# Reading a Minibinder's Interface with a DUF2853 Protein

An isoleucine on a helix of the target, a bacterial DUF2853 domain-containing protein, meets side chains from two helices of the starting design, a 69-residue minibinder.

Target sequence: MAKAADYMDNVKKYDSGASEAVIQKICNYLGIALTNRDSSLVSCSDQTEIDRVVKGFCAKKLGQNASDAQTACEAVCATMKEDRMKSRVTFYYLLAKNSGGLGQFGG

Starting binder sequence: VEHLRRLARAAARMDNYGRLARAYYRLYRATGDDRYKRALIAAFERFQDDFDDYTVRVVKRHIREARAD

Computed backbone of the complex, before any changes:
């Protein structure tokens, strides 16, 4: 099973105060997506992938409408521009943090 | 088979419901026991809002495959 410890360095690059317990719950939510390299990454240049994040995580878990979710994903993409290979764990963490939704993961 | 049962118990303890559903699918495939097919379907129906979109797609495919037997 995916372990939060393996993702903490990248997450803390963007939030040094990130809780390992919160990251573990995000890993558990991501589930099977973390078992494959391509599905464990987010491509900001692939709008089909961003649409899936918008319609899935952002809408269903964070309760965001499509317009706000698209803007939130664009902001996270900009924040993570230094990472050519963007971790899905970090991407989802920042979406939750920026929307005030970390409580969904015990934060 | 016993390894897969341990994986299912671990996934449940961690609330990793996508991995739990996949473990049930693998148990069904390994044993032919319809109780695991029913557990897979029940896990999806109960927990699908706690699955990432990729995990939803994989688990739906597993359910279609299990029903085709």
């Amino acid at each position: 099973m995916a372990k939060a410890a393996d993702y903490m360095d990248n997450v803390k690059k963007y939030d040094s105060g990130a809780s390992e317990a919160v990251i573990q719950k995000i890993c558990n939510y991501l589930g099977i997506a973390l078992t494959n390299r391509d599905s464990s990454l987010v491509s900001c240049s692939d709008q089909t992938e961003i649409d899936r994040v918008v319609k899935g995580f952002c809408a269903k878990k964070l309760g965001q409408n499509a317009s706000d979710a698209q803007t939130a994903c664009e902001a996270v993409c900009a924040t993570m521009k230094e990472d050519r290979m963007k971790s899905r764990v970090t991407f989802y963490y920042l979406l939750a943090k920026n929307s005030g939704g970390l409580g969904q993961f015990g934060g | 088979v016993e390894h897969l049962r341990r994986l299912a118990r671990a996934a449940a303890r961690m609330d990793n419901y996508g991995r739990l559903a996949r473990a049930y699918y693998r148990l069904y495939r390994a044993t032919g026991d319809d109780r695991y097919k029913r557990a897979l379907i029940a896990a999806f129906e109960r927990f699908q809002d706690d699955f990432d979109d990729y995990t939803v797609r994989v688990v739906k495919r597993h359910i279609r495959e299990a029903r085709a037997d």

All structures and binding effects described here are computed predictions, and none is an experimental measurement. Each variant makes one or two swaps in the best design so far, which at first is the starting binder.

## 1. Arg19 to Val

If the starting design acquires Arg19 to Val, which way does binding move? Sharply downward, the model predicts. Arg19, in the binder's second helix, lies against target Met1, Gly31 and Thr35, whereas the valine variant cannot be placed reliably on the target. Lost reach may matter in this sequence, but the cause is uncertain. Arginine stays.

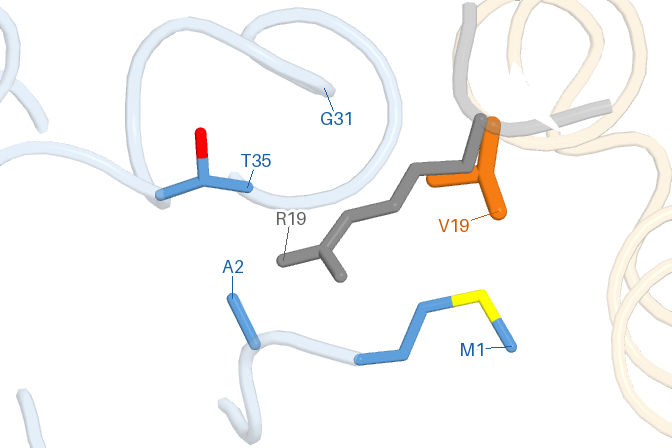
Arg19 to Val, overlaid on the earlier pose, with the old side chain gray, the new one orange and target Met1, Ala2, Gly31 and Thr35 blue. The close-ups each come from a single predicted structure, whose polar contacts are dashed; the text goes by what most predictions agree on, which may be fewer bonds.

## 2. Thr55 to Ser

Does Thr55 to Ser do anything to binding at all? Yes, it greatly strengthens predicted binding, and the swap is kept. At this fourth-helix position, both residues hydrogen bond to the backbone of target Leu30 and Ile32 and rest against Ile32. The unchanged contacts do not explain the gain, though shedding threonine's methyl group may ease the fit against the target backbone.

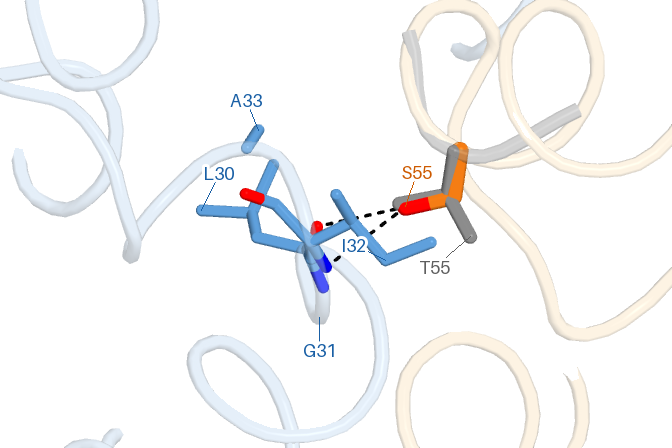
Thr55 to Ser beside target Leu30, Gly31, Ile32 and Ala33.

## 3. Arg57 to Gly

Is the Arg57 to Gly variant a poorer binder than the best design so far? No, it is predicted to be about equivalent. Arg57, in the binder's fourth helix, leans on target Arg52, bringing two positive charges together. Glycine removes both contact and repulsion, while binder Asp53 gains a salt bridge to target Lys60. These effects may cancel, and Arg57 remains.

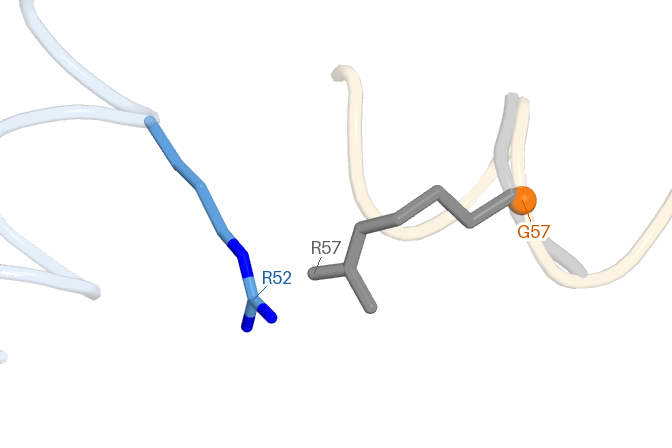
Arg57 to Gly near target Arg52.

## 4. Arg22 to Leu

Suppose the best design so far takes on Arg22 to Leu: where does binding go? Upward, by prediction, so leucine is carried forward. Arg22, in the binder's second helix, touches target Ile32 and at this stage hydrogen bonds to target Thr35. Leucine keeps only the Ile32 contact, which suggests that a nonpolar partner for that isoleucine is worth more than the hydrogen bond.

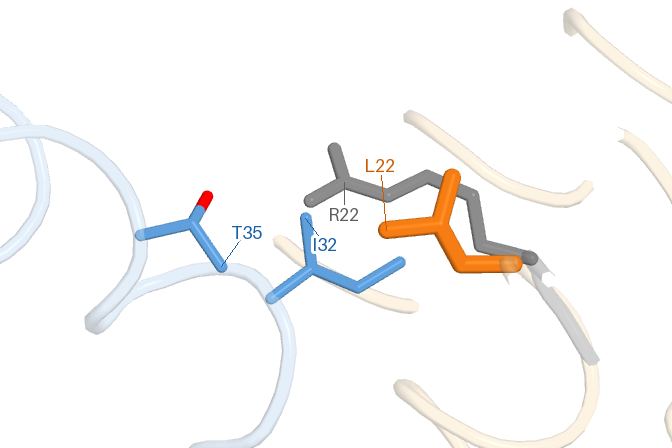
Arg22 to Leu with target Ile32 and Thr35.

## 5. Arg19 to Ile and Phe51 to Met

Do Arg19 to Ile and Phe51 to Met together affect binding? Yes, they strengthen it in the model, and both are kept. Isoleucine retains arginine's contacts with target Met1, Gly31 and Ile32 but loses Thr35. Binder loop position 51 only grazes target Tyr29 either way. Elsewhere, binder Asn16 picks up contact with target Met1, and binder Asp50 a salt bridge to target Lys61. Isoleucine plausibly suits its nonpolar neighbours, but neither swap can be credited alone.

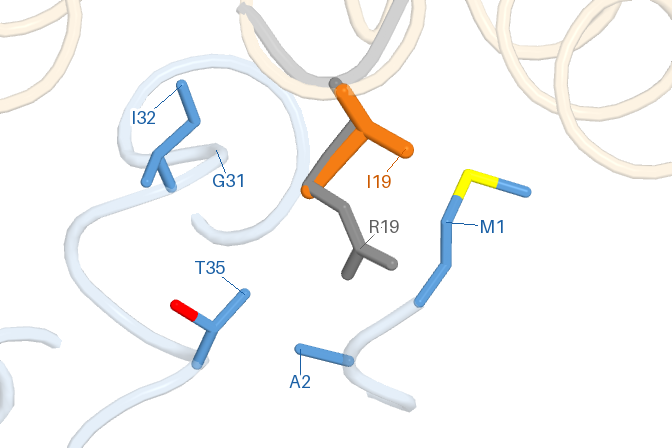
Arg19 to Ile among target Met1, Ala2, Gly31, Ile32 and Thr35.

## 6. Asp49 to Phe

Does Asp49 to Phe make a poorer binder? No, computed binding is about the same, and the swap is set aside. Both side chains merely brush target Tyr29 from a binder loop, so the aromatic ring apparently finds no useful surface to cover.

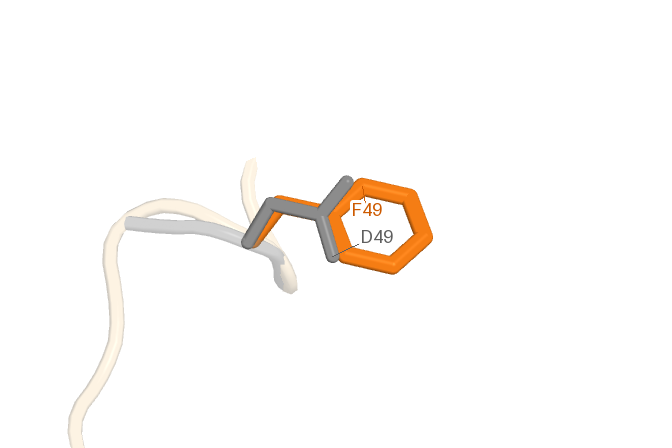
Asp49 to Phe, with no target residue near enough to draw.

## 7. Leu4 to Ile

With Leu4 to Ile, which direction would binding take? Probably neither, as the prediction stays flat. This position in the binder's first helix has no lasting contact with the target before or after, and the two side chains are similar in size and chemistry. Leucine stays.

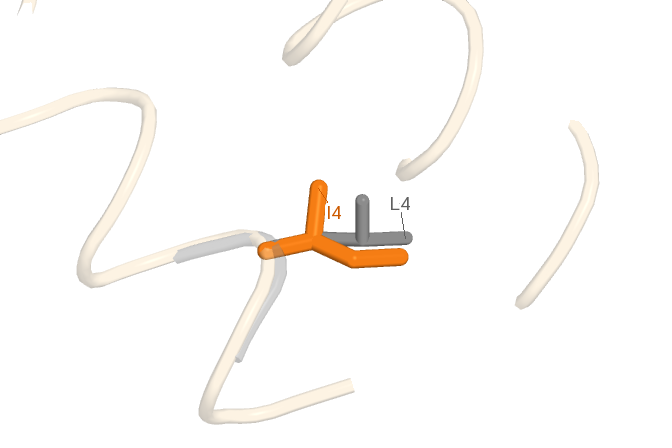
Leu4 to Ile, with no target residue within drawing range.

## 8. Met51 to Tyr and Val59 to Met

Does pairing Met51 to Tyr with Val59 to Met change binding? Yes, it severely weakens predicted binding, and both swaps are dropped. Tyrosine in the loop, like methionine, hardly reaches target Tyr29. In the binder's fourth helix, Met59 presses on target Ile32, which valine only skims. The extra bulk may crowd the interface, but the effects of the two swaps cannot be separated.

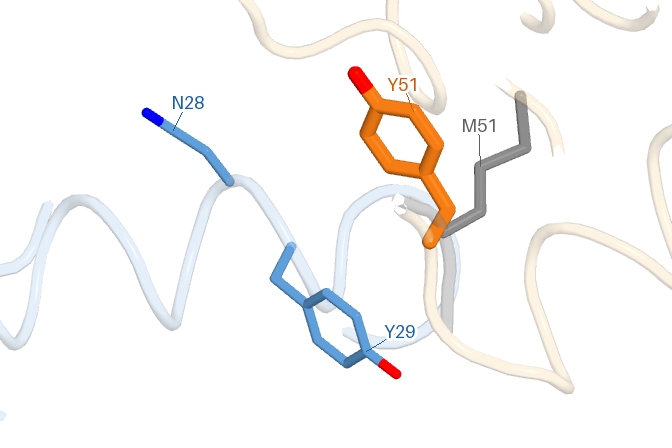
Met51 to Tyr near target Asn28 and Tyr29.

## 9. Val59 to Phe

Is the Val59 to Phe variant a poorer binder than the best design so far? Yes, it is predicted to be poorer, so valine stays. Phenylalanine makes fuller contact with target Ile32, but binder Ser55 loses its hydrogen bonds to the backbone of target Leu30 and Ile32. A large side chain about one helical turn away may push the serine out of position.

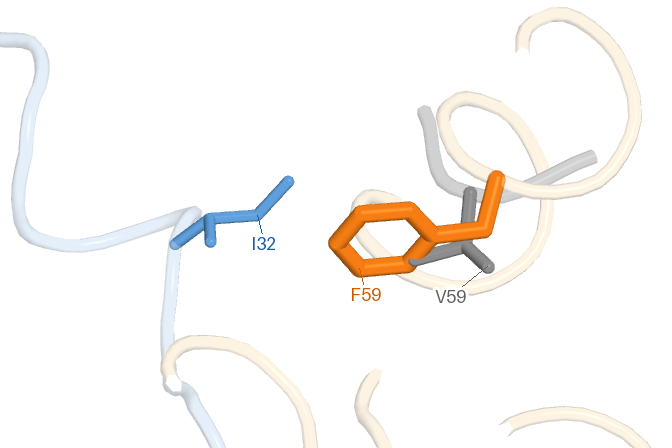
Val59 to Phe beside target Ile32.

## 10. Tyr54 to Ile

If the binder acquires Tyr54 to Ile, where does binding move? It is expected to stay about level. From the fourth helix, tyrosine covers target Ile32, Ala33 and Ser39, while isoleucine reaches only the last two. The ring seems dispensable, but with nothing gained, tyrosine remains.

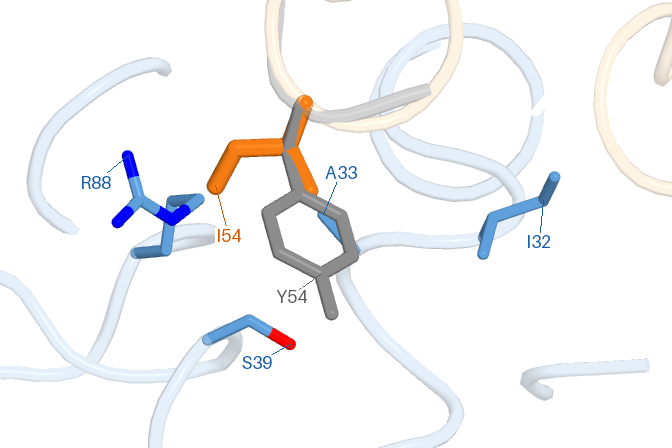
Tyr54 to Ile with target Ile32, Ala33, Ser39 and Arg88.

## 11. Asp52 to Ser

Does Asp52 to Ser make any difference to binding? Not really: it is neutral in the model and is not adopted. This binder loop residue gives up its contact and hydrogen bond with target Tyr92 and gains a hydrogen bond to the backbone of target Leu30. It still lies against target Tyr29 and Leu30 and keeps its backbone-to-backbone hydrogen bond with Tyr29. The new bond may make up for the lost one.

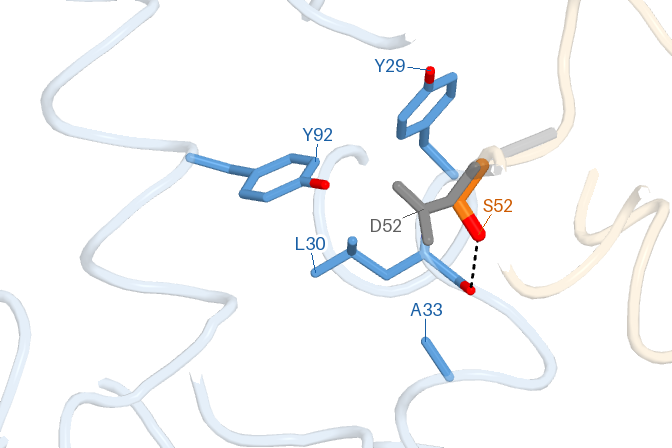
Asp52 to Ser among target Tyr29, Leu30, Ala33 and Tyr92.

## 12. Asp50 to Glu

Is the binder any poorer with Asp50 to Glu? No, it is modelled as roughly equivalent. Glutamate is one carbon longer but carries the same charge, and it preserves the salt bridge from this binder loop to target Lys61. Aspartate is retained.

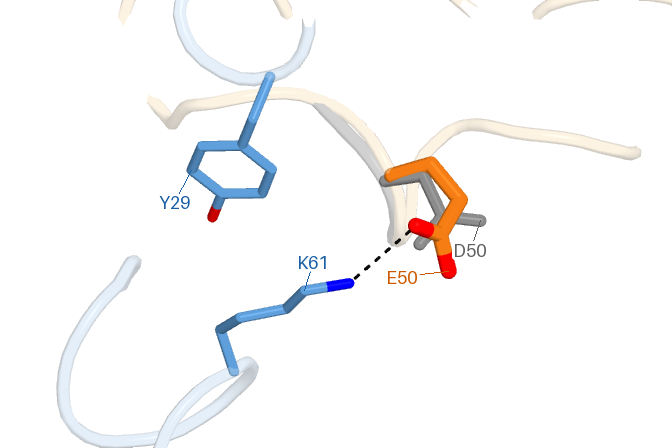
Asp50 to Glu near target Tyr29 and Lys61.

## 13. Asp50 to Gln and Asp52 to Ser

Which way would Asp50 to Gln plus Asp52 to Ser shift binding? Hardly at all, according to the prediction, and neither is kept. Glutamine loses the salt bridge to target Lys61 and only brushes target Tyr29. Serine again trades target Tyr92 for a hydrogen bond to the Leu30 backbone, with the backbone link to Tyr29 intact. Neither of these loop charges appears essential.

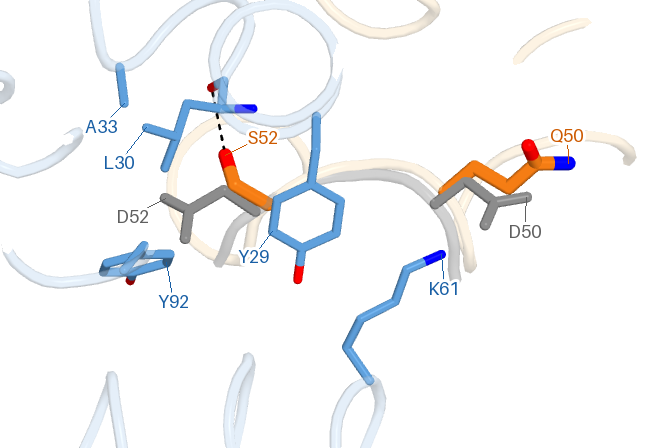
Asp52 to Ser and Asp50 to Gln with target Tyr29, Leu30, Ala33, Lys61 and Tyr92.

## 14. Asp15 to Glu and Ala42 to Ser

Do Asp15 to Glu and Ala42 to Ser alter binding? Not appreciably in the model, so both are left behind. Binder loop position 15 stays at the fringe of target Asn28, and position 42, in the third helix, makes no stable target contact. Binder Met14 stops nestling against target Asn28, at no evident net cost.

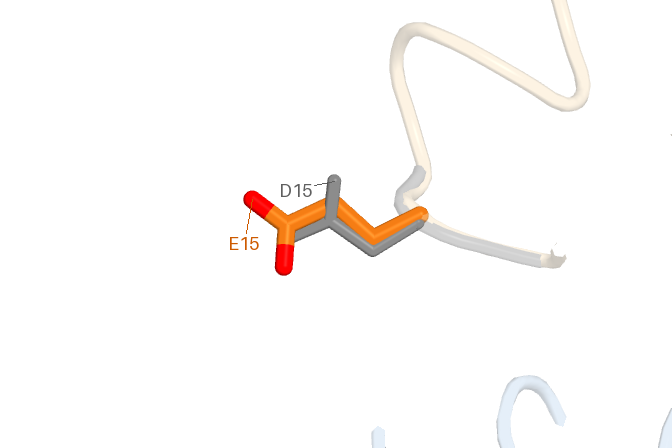
Asp15 to Glu, with no target residue close enough to appear.

## 15. Met51 to Ile and Ser55 to Asp

Is a variant with Met51 to Ile and Ser55 to Asp a poorer binder? No, predicted binding is comparable, and neither swap is adopted. Aspartate sits against target Gly31 and Ile32, and its hydrogen bonds go to the backbone of Ile32 and Ala33 instead of Leu30 and Ile32. Binder Ile51 adds a backbone hydrogen bond to target Tyr29, and binder Asp49 a salt bridge to target Lys60. Aspartate may fill serine's role, although these gains could mask a cost.

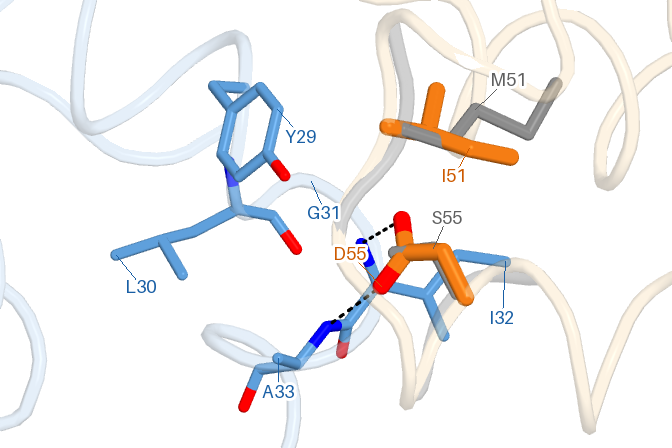
Ser55 to Asp and Met51 to Ile along target Tyr29 through Ala33.

## 16. Gly18 to Val and Asp53 to Lys

If the best design so far acquires Gly18 to Val and Asp53 to Lys, how does binding respond? It is predicted to fall steeply, and both swaps are discarded. Beforehand, binder Gly18 in the second helix grazes target Ile32, and binder Asp53 in the fourth rests on target Arg52. Afterward, no dependable bound arrangement emerges. Valine may lack room, or lysine may repel the arginine, and this variant cannot tell the two apart.

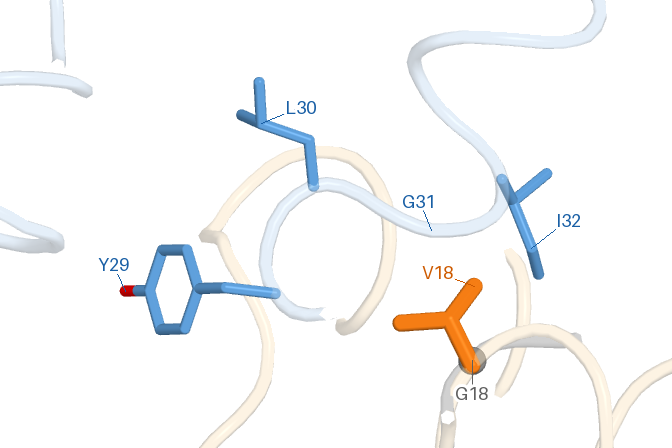
Gly18 to Val, overlaid on the earlier pose, with target Tyr29, Leu30, Gly31 and Ile32.

## 17. Gly18 to Met

Does Gly18 to Met alone do anything to binding? Yes, it greatly weakens computed binding, so glycine stays. With methionine replacing the glycine next to target Ile32, the model again finds no convincing placement. Both variants at this position fit the idea that the binder's second helix needs glycine's small size to approach the target.

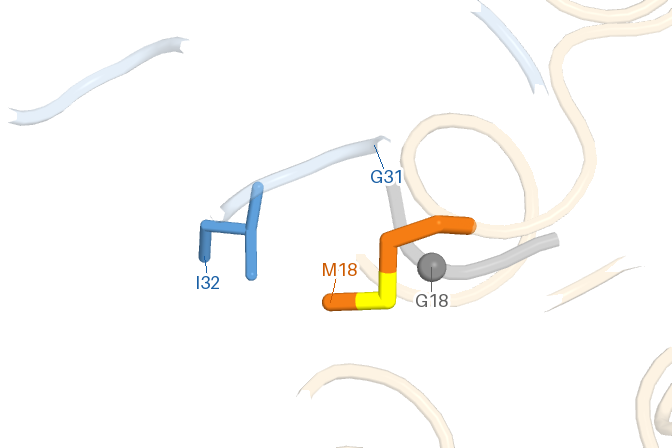
Gly18 to Met with target Gly31 and Ile32.

## 18. Met14 to Ala and Asp50 to Met

Do Met14 to Ala and Asp50 to Met yield a poorer binder? No, an about equal one is predicted, and neither swap is retained. In the binder's first helix, alanine loses the packing against target Gln24 and Asn28 but keeps the Met1 contact and the backbone hydrogen bond to Asn28. Binder Met50 forfeits the salt bridge to target Lys61 and only skims Tyr29. The lost contacts seem to contribute little.

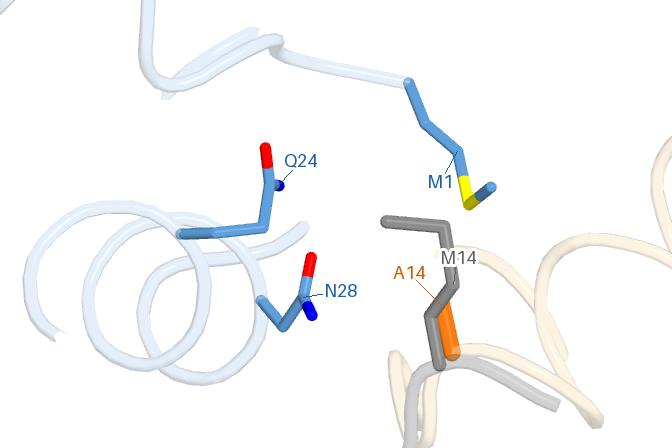
Met14 to Ala beside target Met1, Gln24 and Asn28.

## 19. Ile19 to Val

Where would Ile19 to Val take binding? Probably nowhere: the prediction is about level, and isoleucine stays. Valine keeps contact with target Met1 and Gly31 but no longer reaches Ile32. The same residue fares far worse than arginine in the first variant, so the intervening swaps at binder positions 22, 51 and 55 may make the interface more tolerant here.

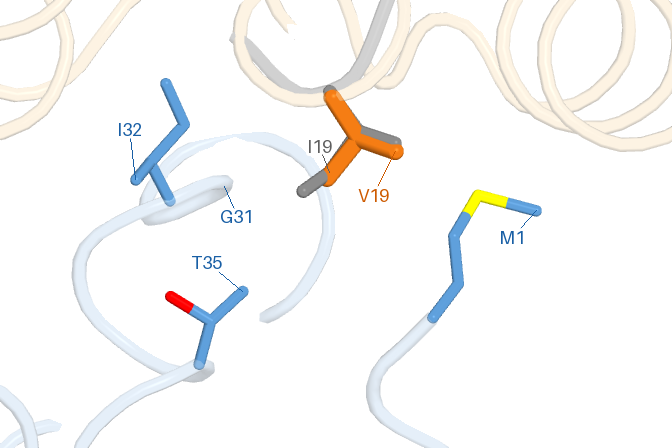
Ile19 to Val among target Met1, Gly31, Ile32 and Thr35.

## The overall best design

The fifth variant is the overall best. It carries Arg19 to Ile, Arg22 to Leu, Phe51 to Met and Thr55 to Ser, ranks far above the start in predicted binding, and has a confidently modelled interface.

Final binder sequence: VEHLRRLARAAARMDNYGILALAYYRLYRATGDDRYKRALIAAFERFQDDMDDYSVRVVKRHIREARAD

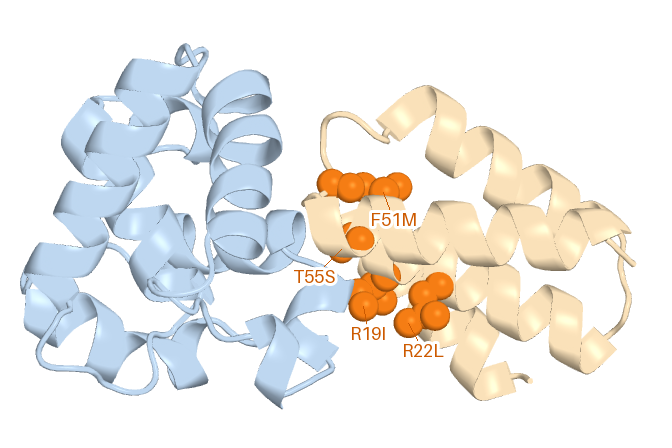
The whole final complex, with the target pale blue, the binder pale orange and side chains that differ from the start as orange spheres.

## What this target wants from a binder

The predictions favor a close fit around target Ile32 and its neighbouring backbone. At binder position 55, they favor a small polar side chain that hydrogen bonds to that backbone, with serine far ahead of threonine. At position 22, they prefer nonpolar leucine to arginine. Isoleucine or valine serves at position 19, against target Met1 and Gly31, once the other retained swaps are present.

Other contacts are more forgiving. Binder position 52 holds its backbone hydrogen bond to target Tyr29 as either aspartate or serine, and position 54 accepts isoleucine in place of tyrosine. The long side chains of binder Met14 and Arg57 appear optional, as does the salt bridge to target Lys61.

The main thing to avoid, by these predictions, is added bulk where the binder already skirts target Ile32. They favor glycine at binder position 18 and a side chain as compact as valine at position 59, with the hydrogen bonds from position 55 left undisturbed.